Q: The target is a type II toxin-antitoxin system HicB family antitoxin from Rhodobacterales.

Target sequence: MLHYPAIVFPADANGLIGVAVPDLLINASGETEYAALADAASIVEELLATLARDGEAFPEPSPSDEVELGNGVLAILSVCHGQAGAHDNETGPMEA

Starting binder: SRPRRRRMIFRLILPIDGKRRRVNILMVKEGDSLVIAVEIERPGGIERLVSRGDELSPEIREILRLAAENAQFFRYALRRFR

The two are predicted to dock like this:
Amino acid sequence: MLHYPAIVFPADANGLIGVAVPDLLINASGETEYAALADAASIVEELLATLARDGEAFPEPSPSDEVELGNGVLAILSVCHGQAGAHDNETGPMEA
Amino acid sequence: SRPRRRRMIFRLILPIDGKRRRVNILMVKEGDSLVIAVEIERPGGIERLVSRGDELSPEIREILRLAAENAQFFRYALRRFR
Repeated sequence: MLHYPAIVFPADANGLIGVAVPDLLINASGETEYAALADAASIVEELLATLARDGEAFPEPSPSDEVELGNGVLAILSVCHGQAGAHDNETGPMEA
Repeated sequence: SRPRRRRMIFRLILPIDGKRRRVNILMVKEGDSLVIAVEIERPGGIERLVSRGDELSPEIREILRLAAENAQFFRYALRRFR
């Protein structure tokens, strides 16, 4: 389970709410706060899955008190990237 | 040497042709080069646009303008991409 700080921005003139996850450079939006946060979580899960498949380290979450909020409000985006351990002793698939 | 690659992802809803449409923007910076890819959900399918940052198509420039006008957080995020 990883916890990334996120910024929830006020609704714009069209009623759309923006969510930024600065450590991952991900920016989502939605018609409600829940929709925007859910969209952000979806993008984060896909990105982390891609990084894991490529054997890349996940970006470290910043401390929440070091995140510049601007006119937004802090939220914590908790995402689970498979708590079942990865099998690193797997021999390479030869037919792949 | 290998250039540092940075990606910024926007999943937005923007007013296009008087409708709220999903727009995905991907910006990829690698060394001195920047590539901007945009996907717009339309009734006939997904429209895909790609430009280099130094040769933005008019269509991508308009999408970026709409994002900046409609999503205050867009400017916040772009500052962090530099």

All structures and outcomes here are computed predictions, not measurements.

The first step is R11T, in the binder's first strand. The arginine pairs its backbone with target N27 and S29, lies against I43 and forms a salt bridge with D39. What happens?

A: The binder is less likely to bind, by the model, so the start remains the incumbent. No reliable pose emerges. Threonine's branched side chain may fit poorly here; the lost salt bridge need not be the cause.

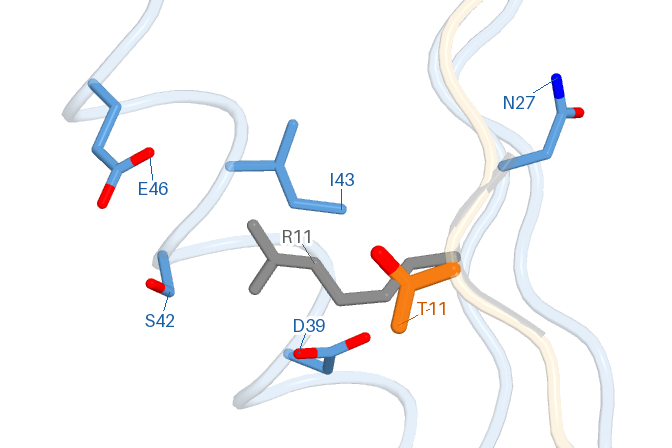
R11T overlaid on the earlier pose, with the old side chain gray, the new one orange and target residues, including D39 and I43, blue. The close-ups each come from a single predicted structure, whose polar contacts are dashed; the description keeps to bonds found in a majority of the models.

Q: What about A77S, in the binder's second helix, where alanine only grazes target N27?

A: Binding is more likely, by the model, and this becomes the incumbent. Serine hydrogen-bonds to target N27, while binder Q72 and Y76 gain contact with target F9 and A20, respectively. A small hydroxyl probably satisfies the target's amide without crowding it.

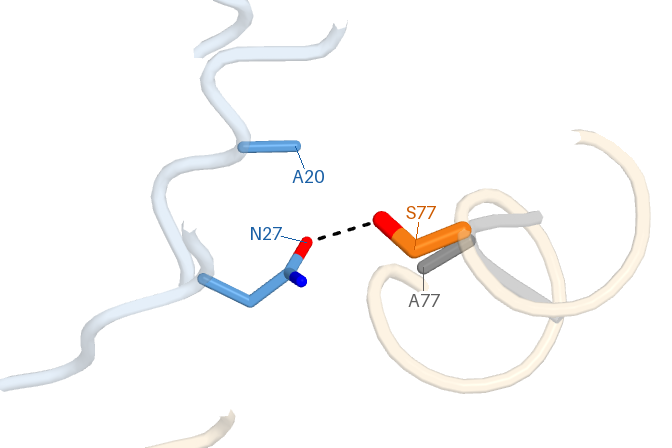
A77S beside target A20 and N27.

Q: Next is I13P+Q72N. Binder I13, in the first strand, rests on target L16, and Q72, in the second helix, on target F9 and N71.

A: The model sees little difference, and the incumbent stays. Proline keeps the contact with target L16, while the shorter asparagine just brushes F9, P10 and D12. The glutamine's packing appears dispensable.

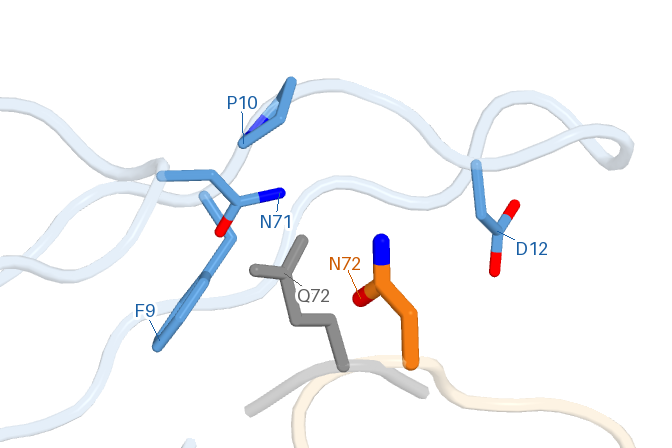
Q72N with target F9, P10, D12 and N71.

Q: And R11L+F73Y? Binder R11 bridges to target D39, and F73, in the second helix, covers target F9, G18 and N27.

A: That pair is far less likely to bind, by the model, and is dropped. Its placement is uncertain. Leucine's branching or tyrosine's added hydroxyl could crowd the interface, but neither replacement is tested alone.

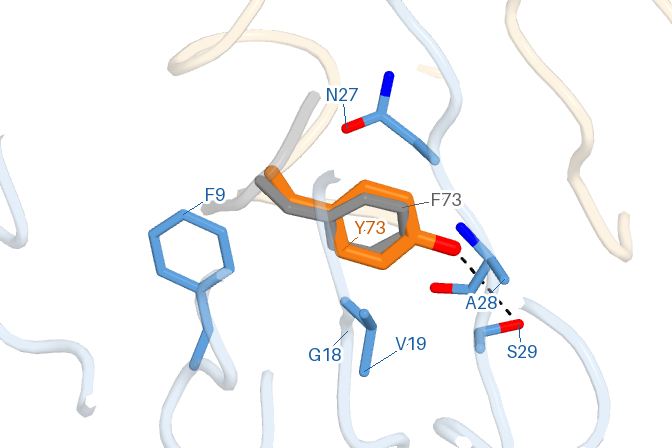
F73Y near target F9, G18 and N27.

Q: R20V changes the binder's second strand, where arginine hydrogen-bonds to the backbone of target N14 and pairs with E31. How does it fare?

A: Predicted binding becomes less likely, so arginine stays. The model cannot place the variant with confidence. Valine has neither the reach nor the charge for those polar contacts, which may explain the loss.

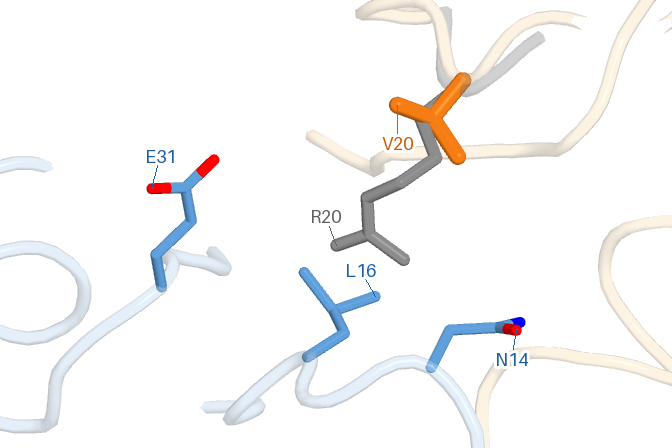
R20V with target N14, L16 and E31.

Q: What of N70V+F73V? Binder N70, in the first helix, hydrogen-bonds to target N14, and F73 sits on target F9, G18 and N27.

A: By the model, this design is far more likely to bind, and it takes over as incumbent. Binder V73 keeps those partners and adds target V19 and A20. Binder V70 only skims target D12 and N14, and binder R20 gains contact with target L16. The smaller residue at 73 may let the helix settle against the target's sheet, though the credit belongs to the pair.

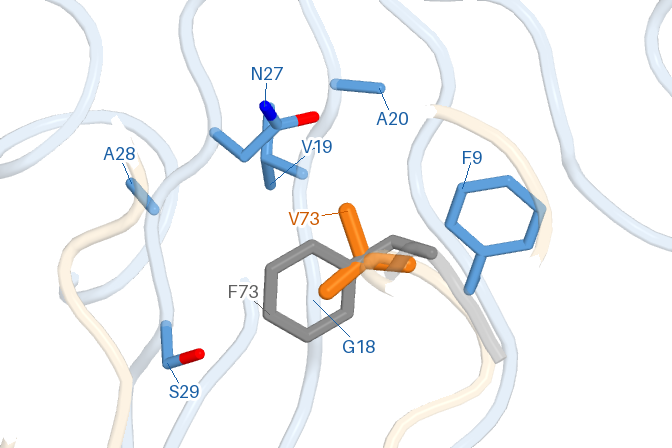
F73V against target F9, G18, V19, A20 and N27.

Q: Y76L+R80I alters the binder's second helix. The tyrosine touches target I7, F9 and A20 and hydrogen-bonds to the E68 backbone; the arginine leans on target P22.

A: The model makes binding far less likely, and both are discarded. Leucine retains only target F9, isoleucine meets target L25, and binder V73 loses target V19 and A20. Removing the broad ring plausibly unseats the helix, although R80I may contribute.

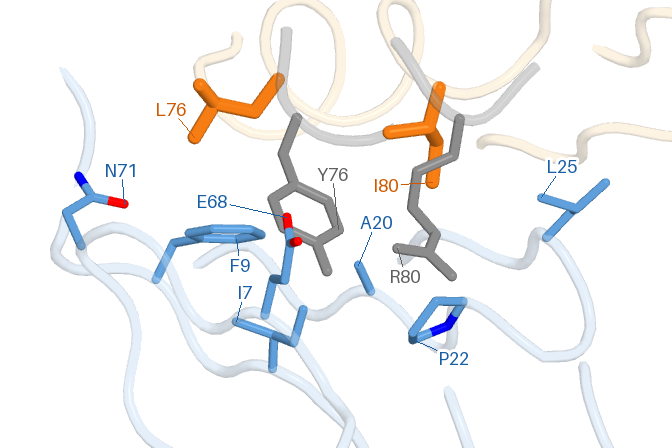
Y76L+R80I with target I7, F9, A20, P22, L25 and E68.

Q: How about L12Q+S77A? Binder L12, in the first strand, has marginal contact with target S29, and S77 hydrogen-bonds to target N27.

A: This variant is far less likely to bind, by the model, so the incumbent holds. Glutamine hydrogen-bonds to target D12 and S29, binder R7 pairs with target E56, and binder Y76 reaches target P22. However, the serine's bond disappears, as does the backbone pairing of binder R11 with target S29. Those losses seem to outweigh the gains.

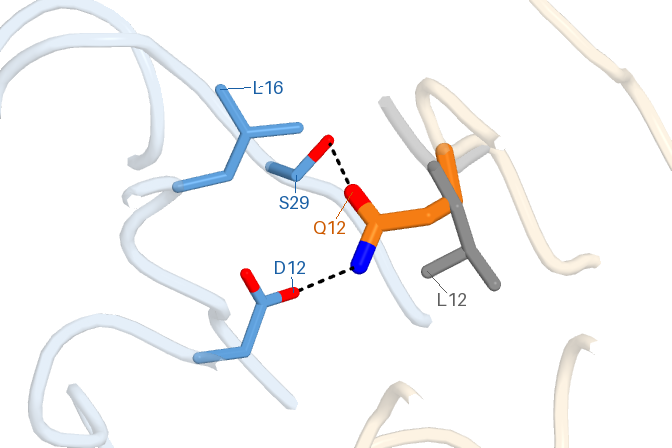
L12Q beside target D12, L16 and S29.

Q: Y76Q+S77F replaces the binder's ring on target I7, F9 and A20, along with its hydroxyl at target N27. What follows?

A: Binding is far less likely in the prediction, and the pair is set aside. No dependable pose is available. Glutamine may cover the hydrophobic patch poorly, and phenylalanine may be too large for the serine's space.

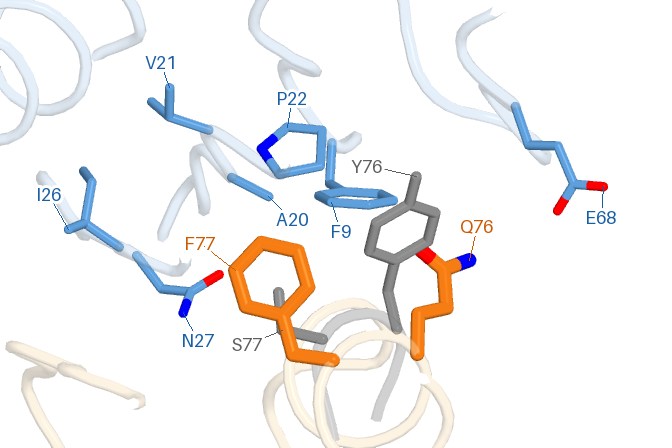
Y76Q+S77F overlaid on the earlier pose, near target F9, A20 and N27.

Q: And V70L+Y76F? Binder V70 lightly contacts target D12 and N14, while Y76 combines ring packing with a hydrogen bond to target E68.

A: It is about as likely to bind as the incumbent, by the model, and is not adopted. Leucine remains peripheral. Phenylalanine touches target I7, F9 and L69 without the hydrogen bond, and binder V73 loses target V19. This suggests the ring matters more than its hydroxyl.

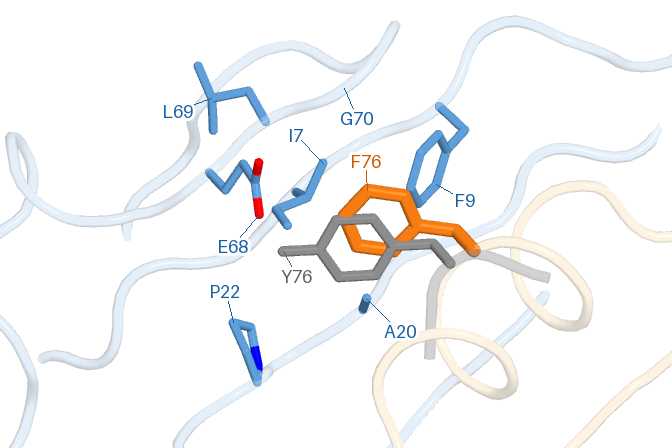
Y76F with target I7, F9, E68 and L69.

Q: In R20F+V73I, the binder's arginine starts out engaging target N14, L16 and E31, and its valine target F9, G18, V19, A20 and N27. The result?

A: The modelled chance of binding falls sharply, so neither is kept. The pose is unresolved. Phenylalanine cannot supply arginine's polar bonds, and isoleucine may overfill the valine's site; either could be responsible.

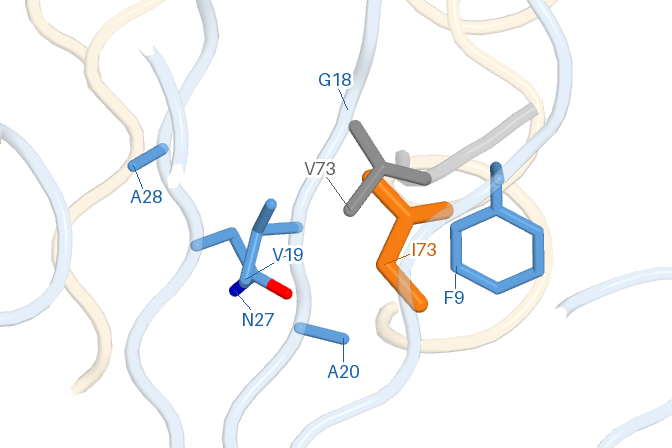
V73I overlaid on the earlier pose, among target F9, G18, V19, A20 and N27.

Q: Next comes P15K+S77M. Binder P15, in the first strand, hardly reaches target N14, and S77 bonds to target N27.

A: The model rates this far less likely to bind, leaving the incumbent in place. Lysine stays marginal. Methionine contacts target A20, P22 and L25 instead of bonding to N27, and binder R20 loses its hold on target N14 and L16. Bulk at 77 may shift the binder, though P15K cannot be excluded.

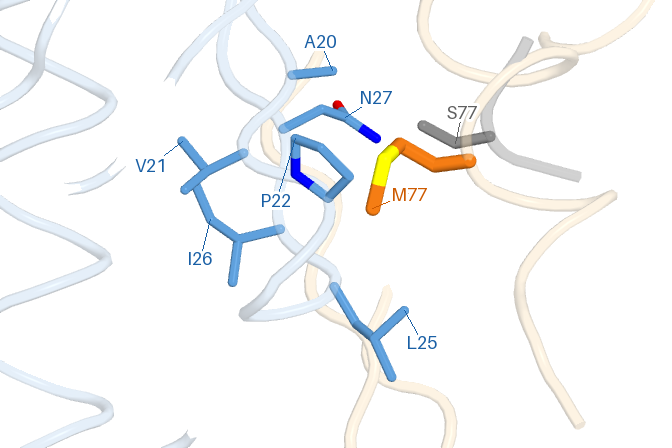
S77M near target A20, P22, L25 and N27.

Q: What does R4P do, in a binder loop with no lasting target contact?

A: Predicted binding is essentially unchanged, and arginine stays. Proline makes no stable contact either, so the position probably lies outside the interface.

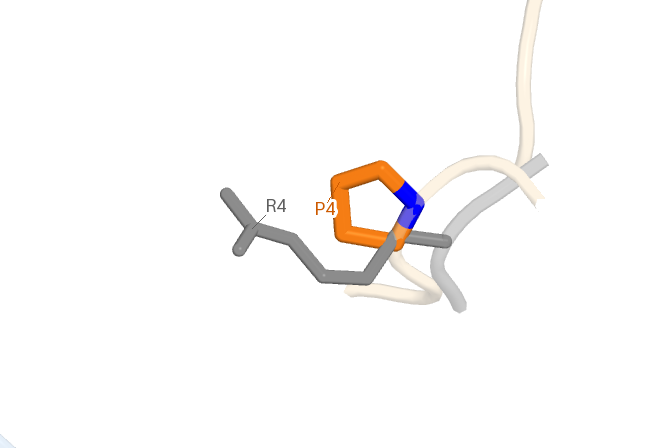
R4P, with no target residue close enough to draw.

Q: I9V is in the binder's first strand. The isoleucine pairs its backbone with target L25 and N27 and nestles against I26 and I43.

A: Binding is about equally likely, by the model, and the incumbent is retained. Valine loses target I43 but keeps I26 and the backbone bonds, which appear to matter more.

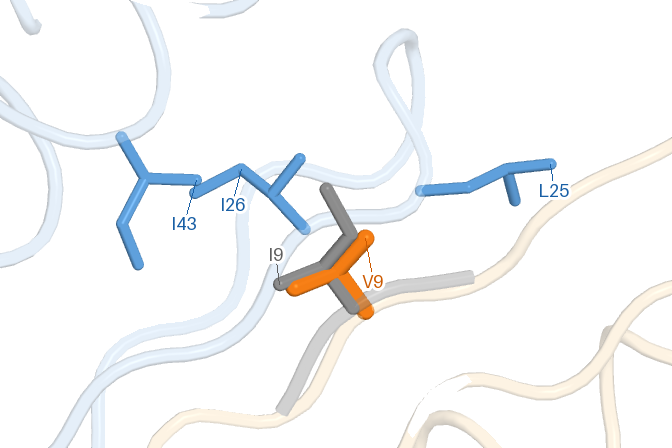
I9V with target L25, I26 and I43.

Q: And R7V, earlier in that strand, where arginine just grazes target L25?

A: The prediction hardly moves, so it is not carried forward. Valine only brushes target L24 and L25, probably too lightly to help.

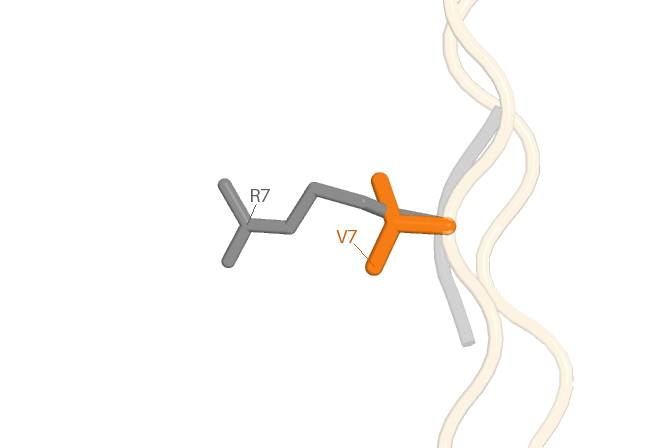
R7V, with no target residue within drawing range.

Q: Does R7I differ, starting from the same faint contact with target L25?

A: It too leaves the modelled likelihood of binding level, and R7 remains. Isoleucine merely skims target L24 and L25, suggesting there is little surface to bury here.

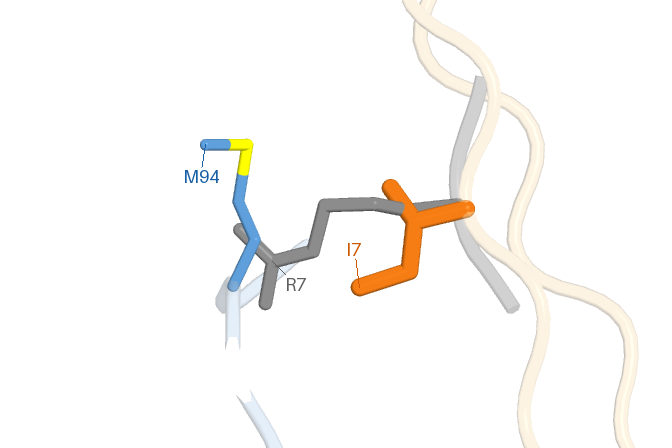
R7I with target M94.

Q: What about R11A+R79A? Binder R11 has its backbone pairing and its contacts with target D39 and I43; R79, in the second helix, has no consistent partner on the target.

A: This design is more likely to bind, by the model, and becomes the incumbent. Binder A11 keeps the pairing with target N27 and S29, and A79 still has no steady contact. Binder R22, in the second strand, now forms the salt bridge with target D39. Alanine may leave room for that handover in a way threonine and leucine do not, though R79A's share is unknown.

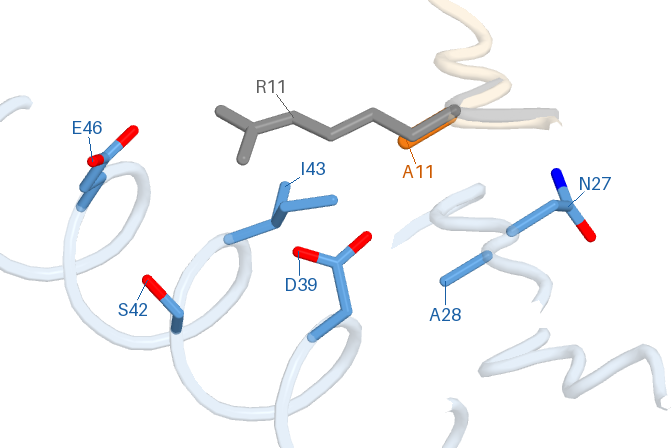
R11A near target N27, D39 and I43.

Q: R22K puts lysine in place of that binder arginine facing target D39. How does it compare?

A: By the model, binding is less likely, so arginine stays. Lysine makes no persistent target contact. Charge alone seems insufficient; arginine's longer reach and forked tip probably suit the aspartate better.

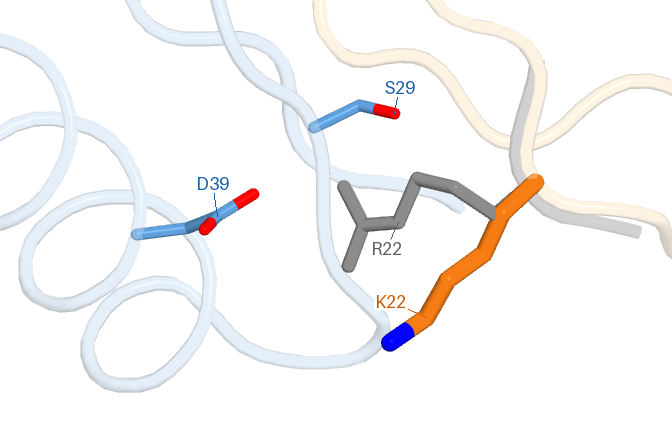
R22K beside target S29 and D39.

Q: Which design is best overall?

A: The incumbent carrying R11A+N70V+F73V+A77S+R79A. It is far more likely to bind than the start, by the model, and its interface is confidently predicted.

Final binder: SRPRRRRMIFALILPIDGKRRRVNILMVKEGDSLVIAVEIERPGGIERLVSRGDELSPEIREILRLAAEVAQVFRYSLARFR

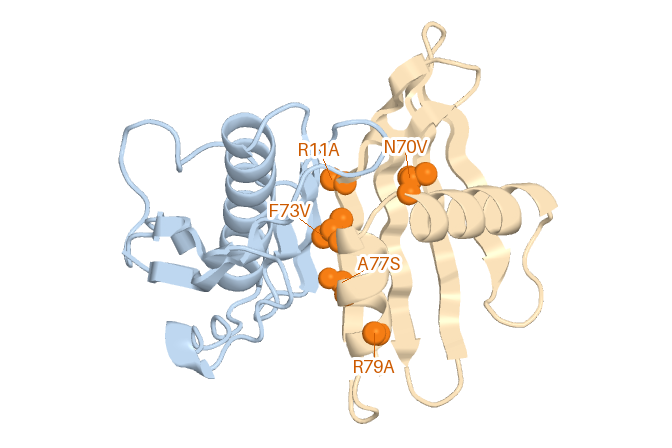
The final complex, with the target pale blue, the binder pale orange and side chains that differ from the start as orange spheres.

Q: What does this target want from a binder?

A: The predictions favor a strand whose backbone pairs with target L25, N27 and S29, with isoleucine or valine at binder position 9 and alanine at 11. They favor arginines at binder positions 20 and 22, facing target E31 and D39.

On the binder's second helix, they favor compact valine at 73 against the target's sheet, an aromatic ring at 76 over target I7 and F9, and serine at 77 for target N27. Binder positions 4 and 7 seem to matter little.

Avoid threonine or leucine at binder position 11, hydrophobic residues at 20, lysine at 22, extra bulk at 73 or 77, and loss of the ring at 76, bearing in mind that many of these preferences come from paired replacements.